Biochemist: The target is a glutaredoxin domain-containing protein from Pentapetalae: MTTVRALLSENPAVIFSKTTCCISHSIISLIRKFGANPIIYELDELANGDGIEEELMELGCSPSVPAVFIGKKLVGGCNI

The starting antibody Fv, numbered sequentially along each chain, is: VH: QVQLQQWGAGLLKPSETLSLTCGVYGESVSGNYWSWVRQPPGKRLEWIGEIFRARWTDYHPSLKSRVTISLDMSKNQFSLNLTSVTAADTAVYFCARDPAGIGGGFDPWGQGTLVTVSS VL: DIQMTQSPSFVSASVGDRVTITCRASQGGLIIIAWYQQKPGKAPKLVIYAQDTLQSGVPSRFSGSGSGTEFTLTISSLQPEDFATYYCQHILYPPSFGQGTKLEIK

Backbone model:
Amino acid sequence: MTTVRALLSENPAVIFSKTTCCISHSIISLIRKFGANPIIYELDELANGDGIEEELMELGCSPSVPAVFIGKKLVGGCNI
Amino acid sequence: QVQLQQWGAGLLKPSETLSLTCGVYGESVSGNYWSWVRQPPGKRLEWIGEIFRARWTDYHPSLKSRVTISLDMSKNQFSLNLTSVTAADTAVYFCARDPAGIGGGFDPWGQGTLVTVSS
Amino acid sequence: DIQMTQSPSFVSASVGDRVTITCRASQGGLIIIAWYQQKPGKAPKLVIYAQDTLQSGVPSRFSGSGSGTEFTLTISSLQPEDFATYYCQHILYPPSFGQGTKLEIK
């Protein structure tokens, strides 16, 4: 049972993406400014990637990726 | 400008449920995180919990078993329920906007509601 | 969970003085700090966020700095309206506030 919440609890900075998506250099630089290295989950490479994507879309993420979380707070992507 | 107004009963007996509502004016509730914070008399501020887009909630671990935060999109409001209150829950309660963007602090805040739990 | 400890707890100062308030985190890691001013009977007011970014409408005599586990709020030339209690906040889950620093007129 791997959910967005479970993955967020494991790391202070989390990016959900797909291998076909480019993550902005400015987003990575911002996360490093606060003293973290982001962990990147490529949803198209995860066994439960579709379930995670559905959960992100329930948060109102359209498109579902990229979605950037710092300390469990959505800070980028998802119409933000 | 965004303004928060809060209301609810300010005097409770032990074991009752605290219920407060925060109205959001000038912005949709769907765009940000929304928090409840309390301040016992003469003590520090204590974060209670937050909600994002109706279903995304997180609560302070010490209160998690008793707290529920809900969001009503149609009324542009969010609310706090805290069950089984005791005198230790006496405090001024604030709602606050918790920006979804990077690194932000709480701004604006509601006006505060003093909640007193009798002995 | 990260606990925030402020020092000093109390400052007595005159108009025109430079005041520095320190906030220390109980452990390292990803720490993002906000600072608030609170006057009696009022809600807190955001002064500084993201360690060092001045909130819109806040006078430039307020500044923030710090990294790692130690963070400061500085008022470069104290004005009468600055007498209040100041709180730092670690904003990441679970958010926590310092115990406050009460700034009073000498």

Structural biologist: Every structure and outcome here is a model's prediction, not an experimental measurement.

Biochemist: Is the mutant with heavy Y33H, E50D and F52I a weaker or stronger partner?

Structural biologist: Weaker, the model predicts, with no reliable pose. Heavy Y33 originally packs on target K73 and hydrogen-bonds to target L74's backbone, heavy E50 grazes that lysine, and heavy F52 rests on that leucine. The shorter replacements may not reach.

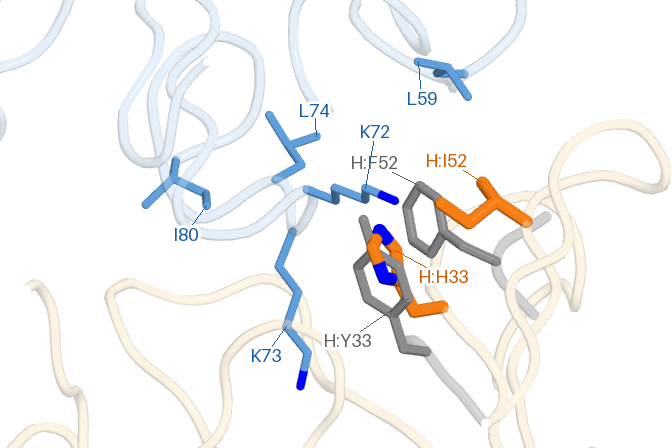
Heavy Y33H and F52I near target K73 and L74, with old side chains gray, new ones orange and target residues blue. Each close-up shows one of several predicted models, with close polar atoms joined by dashes; the description keeps to bonds found in a majority of the models.

Biochemist: Tell me whether heavy P99Q with light Q51H affects binding.

Structural biologist: Predicted binding improves, making this the working design. In CDR-L2, light H51 packs on target F34, which glutamine only brushed, plausibly a favorable meeting of rings. Light A50 and T53 gain hydrogen bonds to target K33. Heavy 99 makes no steady contact either way, though it could still contribute.

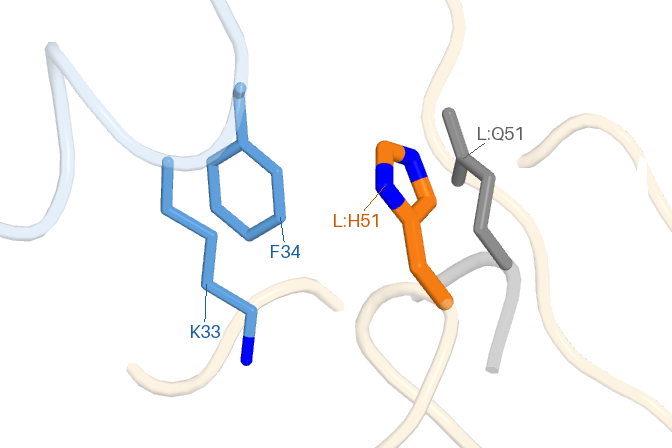
Light Q51H beside target K33 and F34.

Biochemist: Would heavy D58S with light L30G be worth keeping?

Structural biologist: No, predicted binding falls sharply, and placement becomes uncertain. Serine cannot reproduce heavy D58's salt bridge with target R5, and glycine removes the leucine covering target P12, F34, A36 and I70. Either loss could matter.

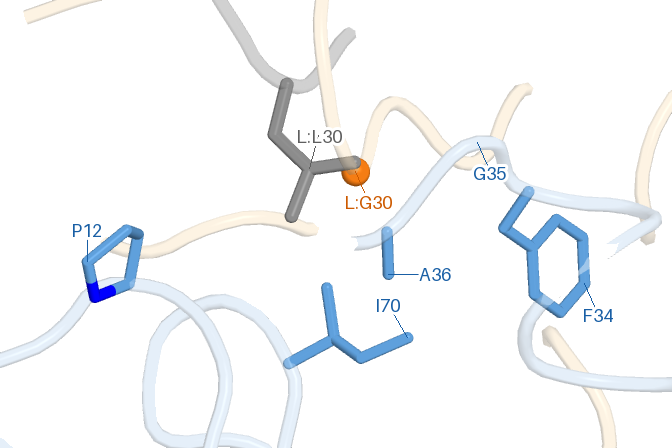
Light L30G near target P12, F34, A36 and I70.

Biochemist: Up, down or flat after heavy R55G and light I91S?

Structural biologist: Far down in the prediction, without a dependable pose. Heavy R55 pairs with target E58 and packs on target L59; glycine does neither. Light I91 only skims target K73, so I suspect the arginine's loss.

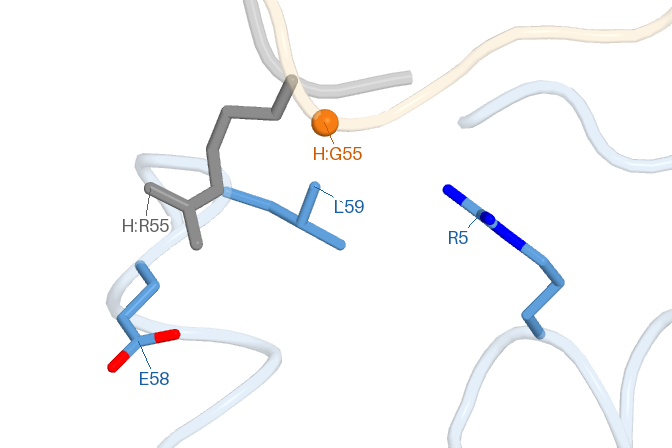
Heavy R55G near target E58 and L59.

Biochemist: Do heavy R53F and I102S with light I91S make a weaker or stronger partner?

Structural biologist: Much weaker, as modelled, with no settled arrangement. Phenylalanine cannot keep heavy R53's hydrogen bond to target L59's backbone. Neither isoleucine has substantial target contact, and I cannot separate the three effects.

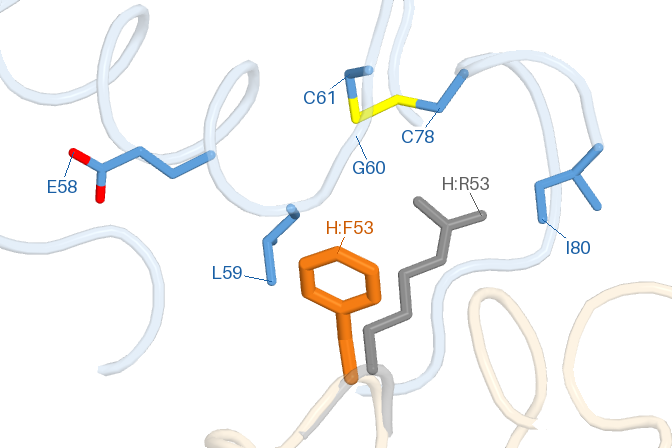
Heavy R53F near target L59 and G60, laid onto the earlier design's pose.

Biochemist: Does heavy W56F with light D52N affect binding?

Structural biologist: Predicted binding weakens greatly, and the pose is unreliable. Heavy W56 spans target V4, R5, L8, L59 and F69, perhaps too much for a smaller ring. Asparagine removes the charge pairing light D52 with target K33.

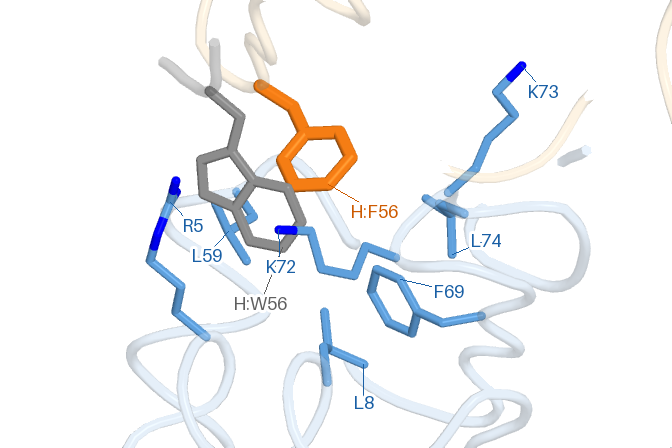
Heavy W56F near target R5, L8, L59 and F69.

Biochemist: Would heavy F52E with light D52W be worth adopting?

Structural biologist: No, computed binding declines steeply, leaving no credible pose. Glutamate puts a charge where heavy F52 packs on target L59 and L74, while tryptophan forfeits the salt bridge to target K33. Both look chemically mismatched.

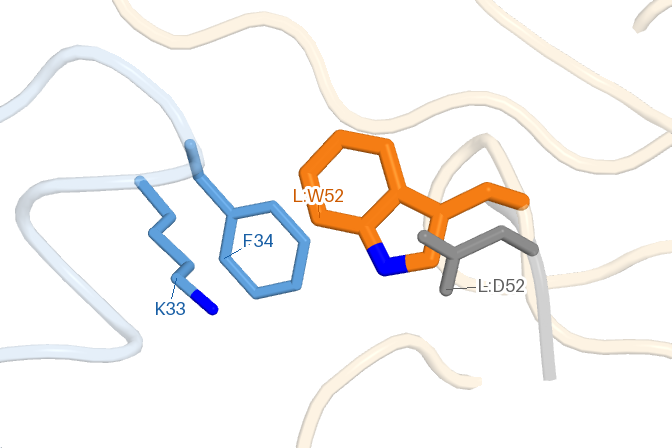
Light D52W beside target K33 and F34.

Biochemist: Up, down or flat for heavy R53F with light T53P and I91S?

Structural biologist: Up, by prediction, so all three enter the working design. Heavy F53 trades a backbone hydrogen bond for hydrophobic packing on target L59. Light P53 loses threonine's bond to target K33, and light S91 still grazes target K73. Heavy Y33, F52 and D58 all gain contacts with target K72, while heavy W56 leaves target L8. So heavy R53F and light I91S are tolerable in this company, though no substitution earns sole credit.

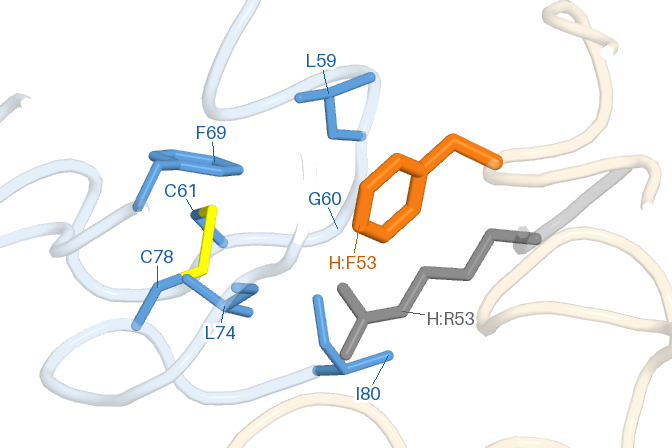
Heavy R53F near target L59, G60 and L74.

Biochemist: Is heavy N32V with light L92F a weaker or stronger partner?

Structural biologist: Considerably weaker, the model suggests. Heavy 32 loses its faint touch on target I80. Light F92 keeps target I70 but exchanges target K73 for P12 and G71. Despite new packing elsewhere, heavy F52 leaves target K72, and heavy G101 loses its backbone hydrogen bond with target L74. The larger ring may unseat the interface.

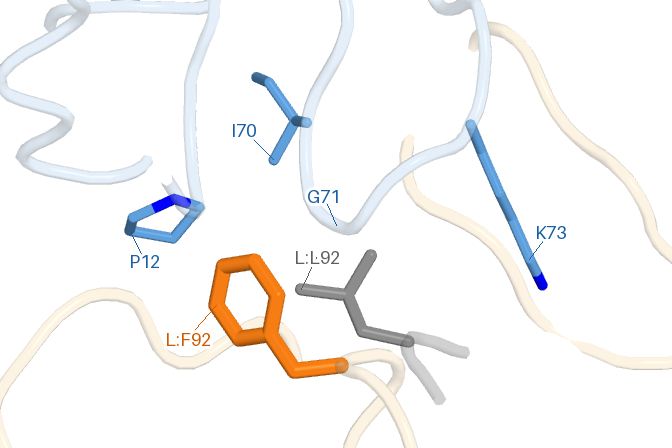
Light L92F near target P12, I70, G71 and K73.

Biochemist: Tell me whether heavy R55H with light D52Y affects binding.

Structural biologist: Predicted binding drops heavily, with no trustworthy placement. Heavy R55 now only brushes target E58 and L59, so losing light D52's salt bridge to target K33 is the likelier cause. Every replacement of that aspartate so far fares poorly, though none comes alone.

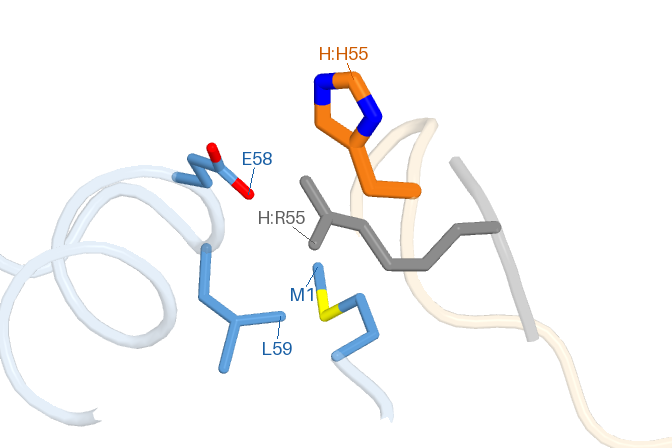
Heavy R55H near target E58 and L59.

Biochemist: Would heavy G101Y and I102V with light S91L be worth keeping?

Structural biologist: No, modelled binding is far worse and the pose shifts. In CDR-H3, heavy Y101 packs on target I80, but glycine's backbone bond with target L74 disappears, suggesting that close approach leaves little room. Heavy 102's slight contact moves from target L74 and V75 to F34, while light 91 still skims target K73.

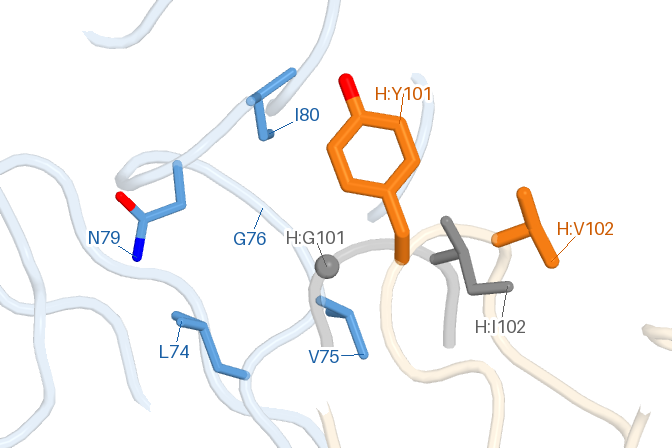
Heavy G101Y and I102V near target L74, V75 and I80.

Biochemist: Up, down or flat after heavy G103K with light L30K and I32M?

Structural biologist: Well down, computationally, and the pose is unresolved. Light L30 covers target P12, A36 and I70, an unpromising place for a charge, and light I32 packs on target F34. Heavy G103 lies near target K73, which might repel another lysine.

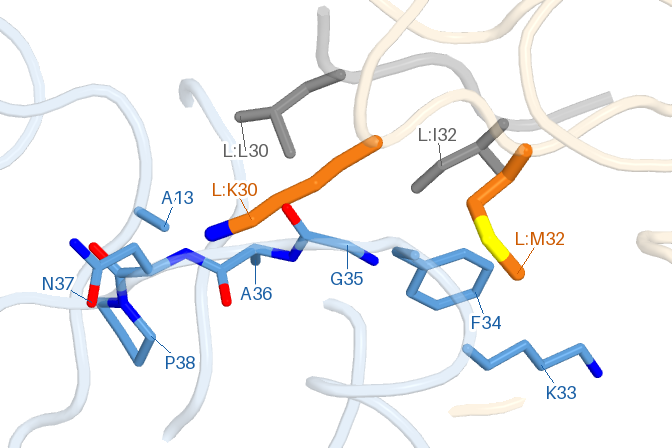
Light L30K and I32M near target F34 and A36, laid onto the earlier design's pose.

Biochemist: Do light I32L and S91R make a weaker or stronger partner?

Structural biologist: Far weaker in the model, with uncertain placement. Leucine stays hydrophobic but branches differently from the isoleucine against target F34. Arginine brings bulk and positive charge where serine just reaches target K73, which seems more disruptive.

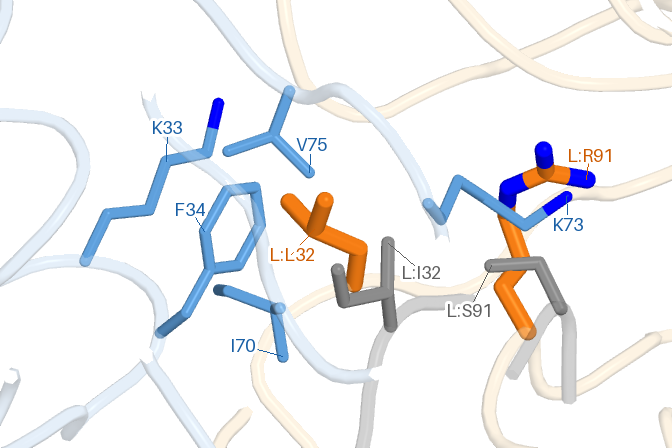
Light I32L and S91R near target F34 and K73, laid onto the earlier design's pose.

Biochemist: Does heavy D58L with light L30Y affect binding?

Structural biologist: Predicted binding weakens markedly, and no convincing pose emerges. Leucine cannot keep heavy D58's salt bridges to target R5 and K72, and tyrosine may be too bulky for the patch of target P12, A36 and I70.

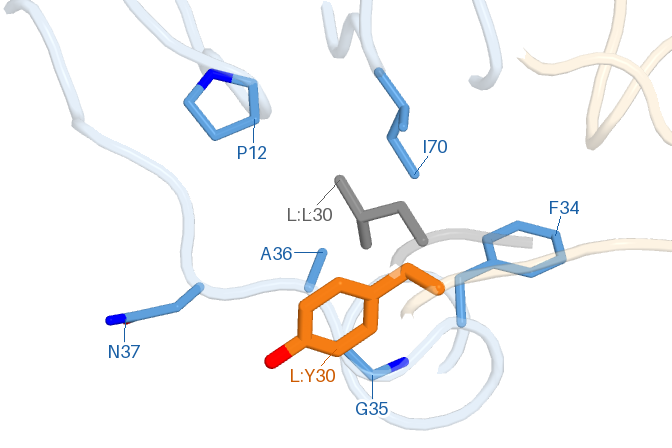
Light L30Y near target P12, A36 and I70, laid onto the earlier design's pose.

Biochemist: Would heavy G103S with light I32Y be worth adopting?

Structural biologist: No, expected binding is much poorer, with the pose in doubt. Heavy G103 skirts target K73, L74 and V75, and light I32 sits against target F34. Both replacements add bulk, so crowding is plausible.

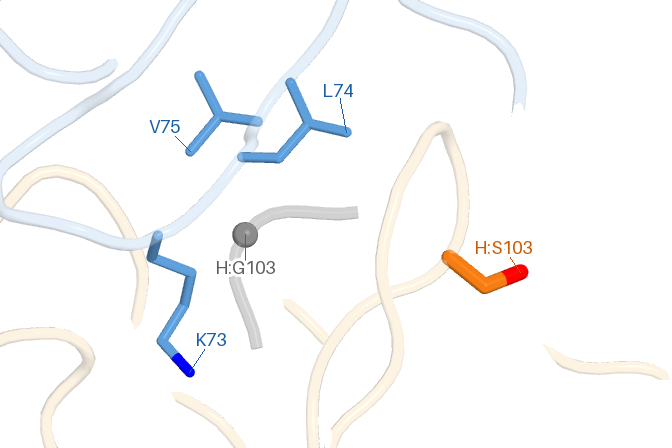
Heavy G103S near target K73, L74 and V75, laid onto the earlier design's pose.

Biochemist: Up, down or flat for heavy F52I and I102S with light P95S?

Structural biologist: Up, the model says, and this becomes the working design. Heavy 52 gives up packing on target K72 and only grazes target R5. Heavy 102 keeps a faint touch on target L74 but loses V75, and light 95 has no steady contact either way. These contacts don't explain the gain. Both heavy substitutions appear in earlier, poorer mutants, so context evidently matters.

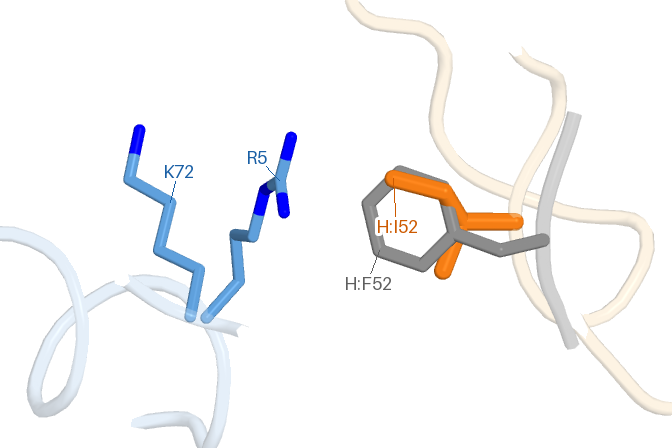
Heavy F52I near target R5 and K72.

Biochemist: Is heavy F53M with light H51Y a weaker or stronger partner?

Structural biologist: Much weaker, by prediction, without a reliable pose. Heavy F53 packs on target L59 and light H51 on target F34. Flexible methionine and larger tyrosine may fit those surfaces less well.

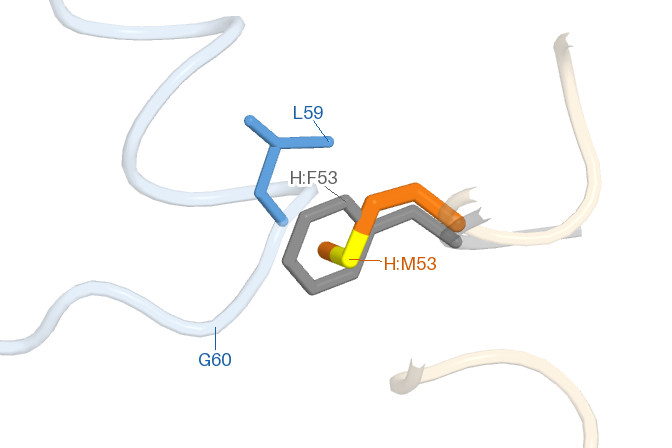
Heavy F53M near target L59 and G60, laid onto the earlier design's pose.

Biochemist: Which design is best overall?

Structural biologist: The working design, carrying heavy F52I, R53F, P99Q and I102S with light Q51H, T53P, I91S and P95S. Its predicted binding is far better than the start's, and its interface is confidently modelled.

Its sequence is: VH: QVQLQQWGAGLLKPSETLSLTCGVYGESVSGNYWSWVRQPPGKRLEWIGEIIFARWTDYHPSLKSRVTISLDMSKNQFSLNLTSVTAADTAVYFCARDQAGSGGGFDPWGQGTLVTVSS VL: DIQMTQSPSFVSASVGDRVTITCRASQGGLIIIAWYQQKPGKAPKLVIYAHDPLQSGVPSRFSGSGSGTEFTLTISSLQPEDFATYYCQHSLYPSSFGQGTKLEIK

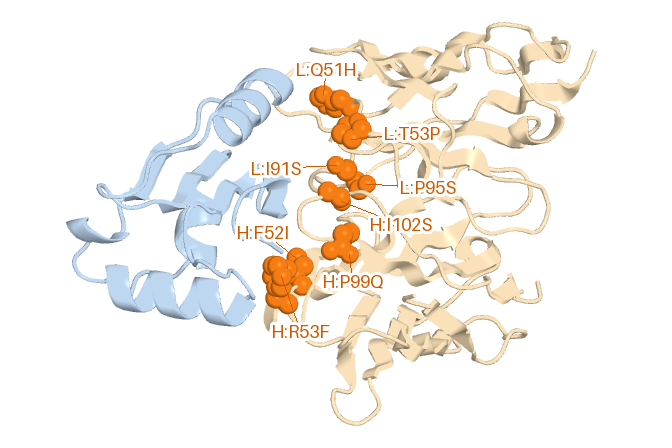
The final complex, with the target pale blue, the binder pale orange and side chains differing from the start as orange spheres.

Biochemist: What does this target want from a binder?

Structural biologist: The predictions favor complementary charges: acids at heavy 50 and 98 for target K73, heavy 58 for target R5 and light 52 for target K33, plus heavy R55 for target E55 and E58. Heavy Y33 hydrogen-bonds to the backbone of target K72 and L74, and heavy G101 to that of target L74.

They also favor fitted packing: aromatic heavy F53 and W56 on target L59, light A50, H51 and I32 around target F34, and aliphatic light L30 and L92 on target I70.

They argue against removing those charges, enlarging heavy G101 or G103, or putting bulky rings or positive charges at light 30, 32, 91 or 92. Since every mutant combines substitutions, these individual preferences remain inferences.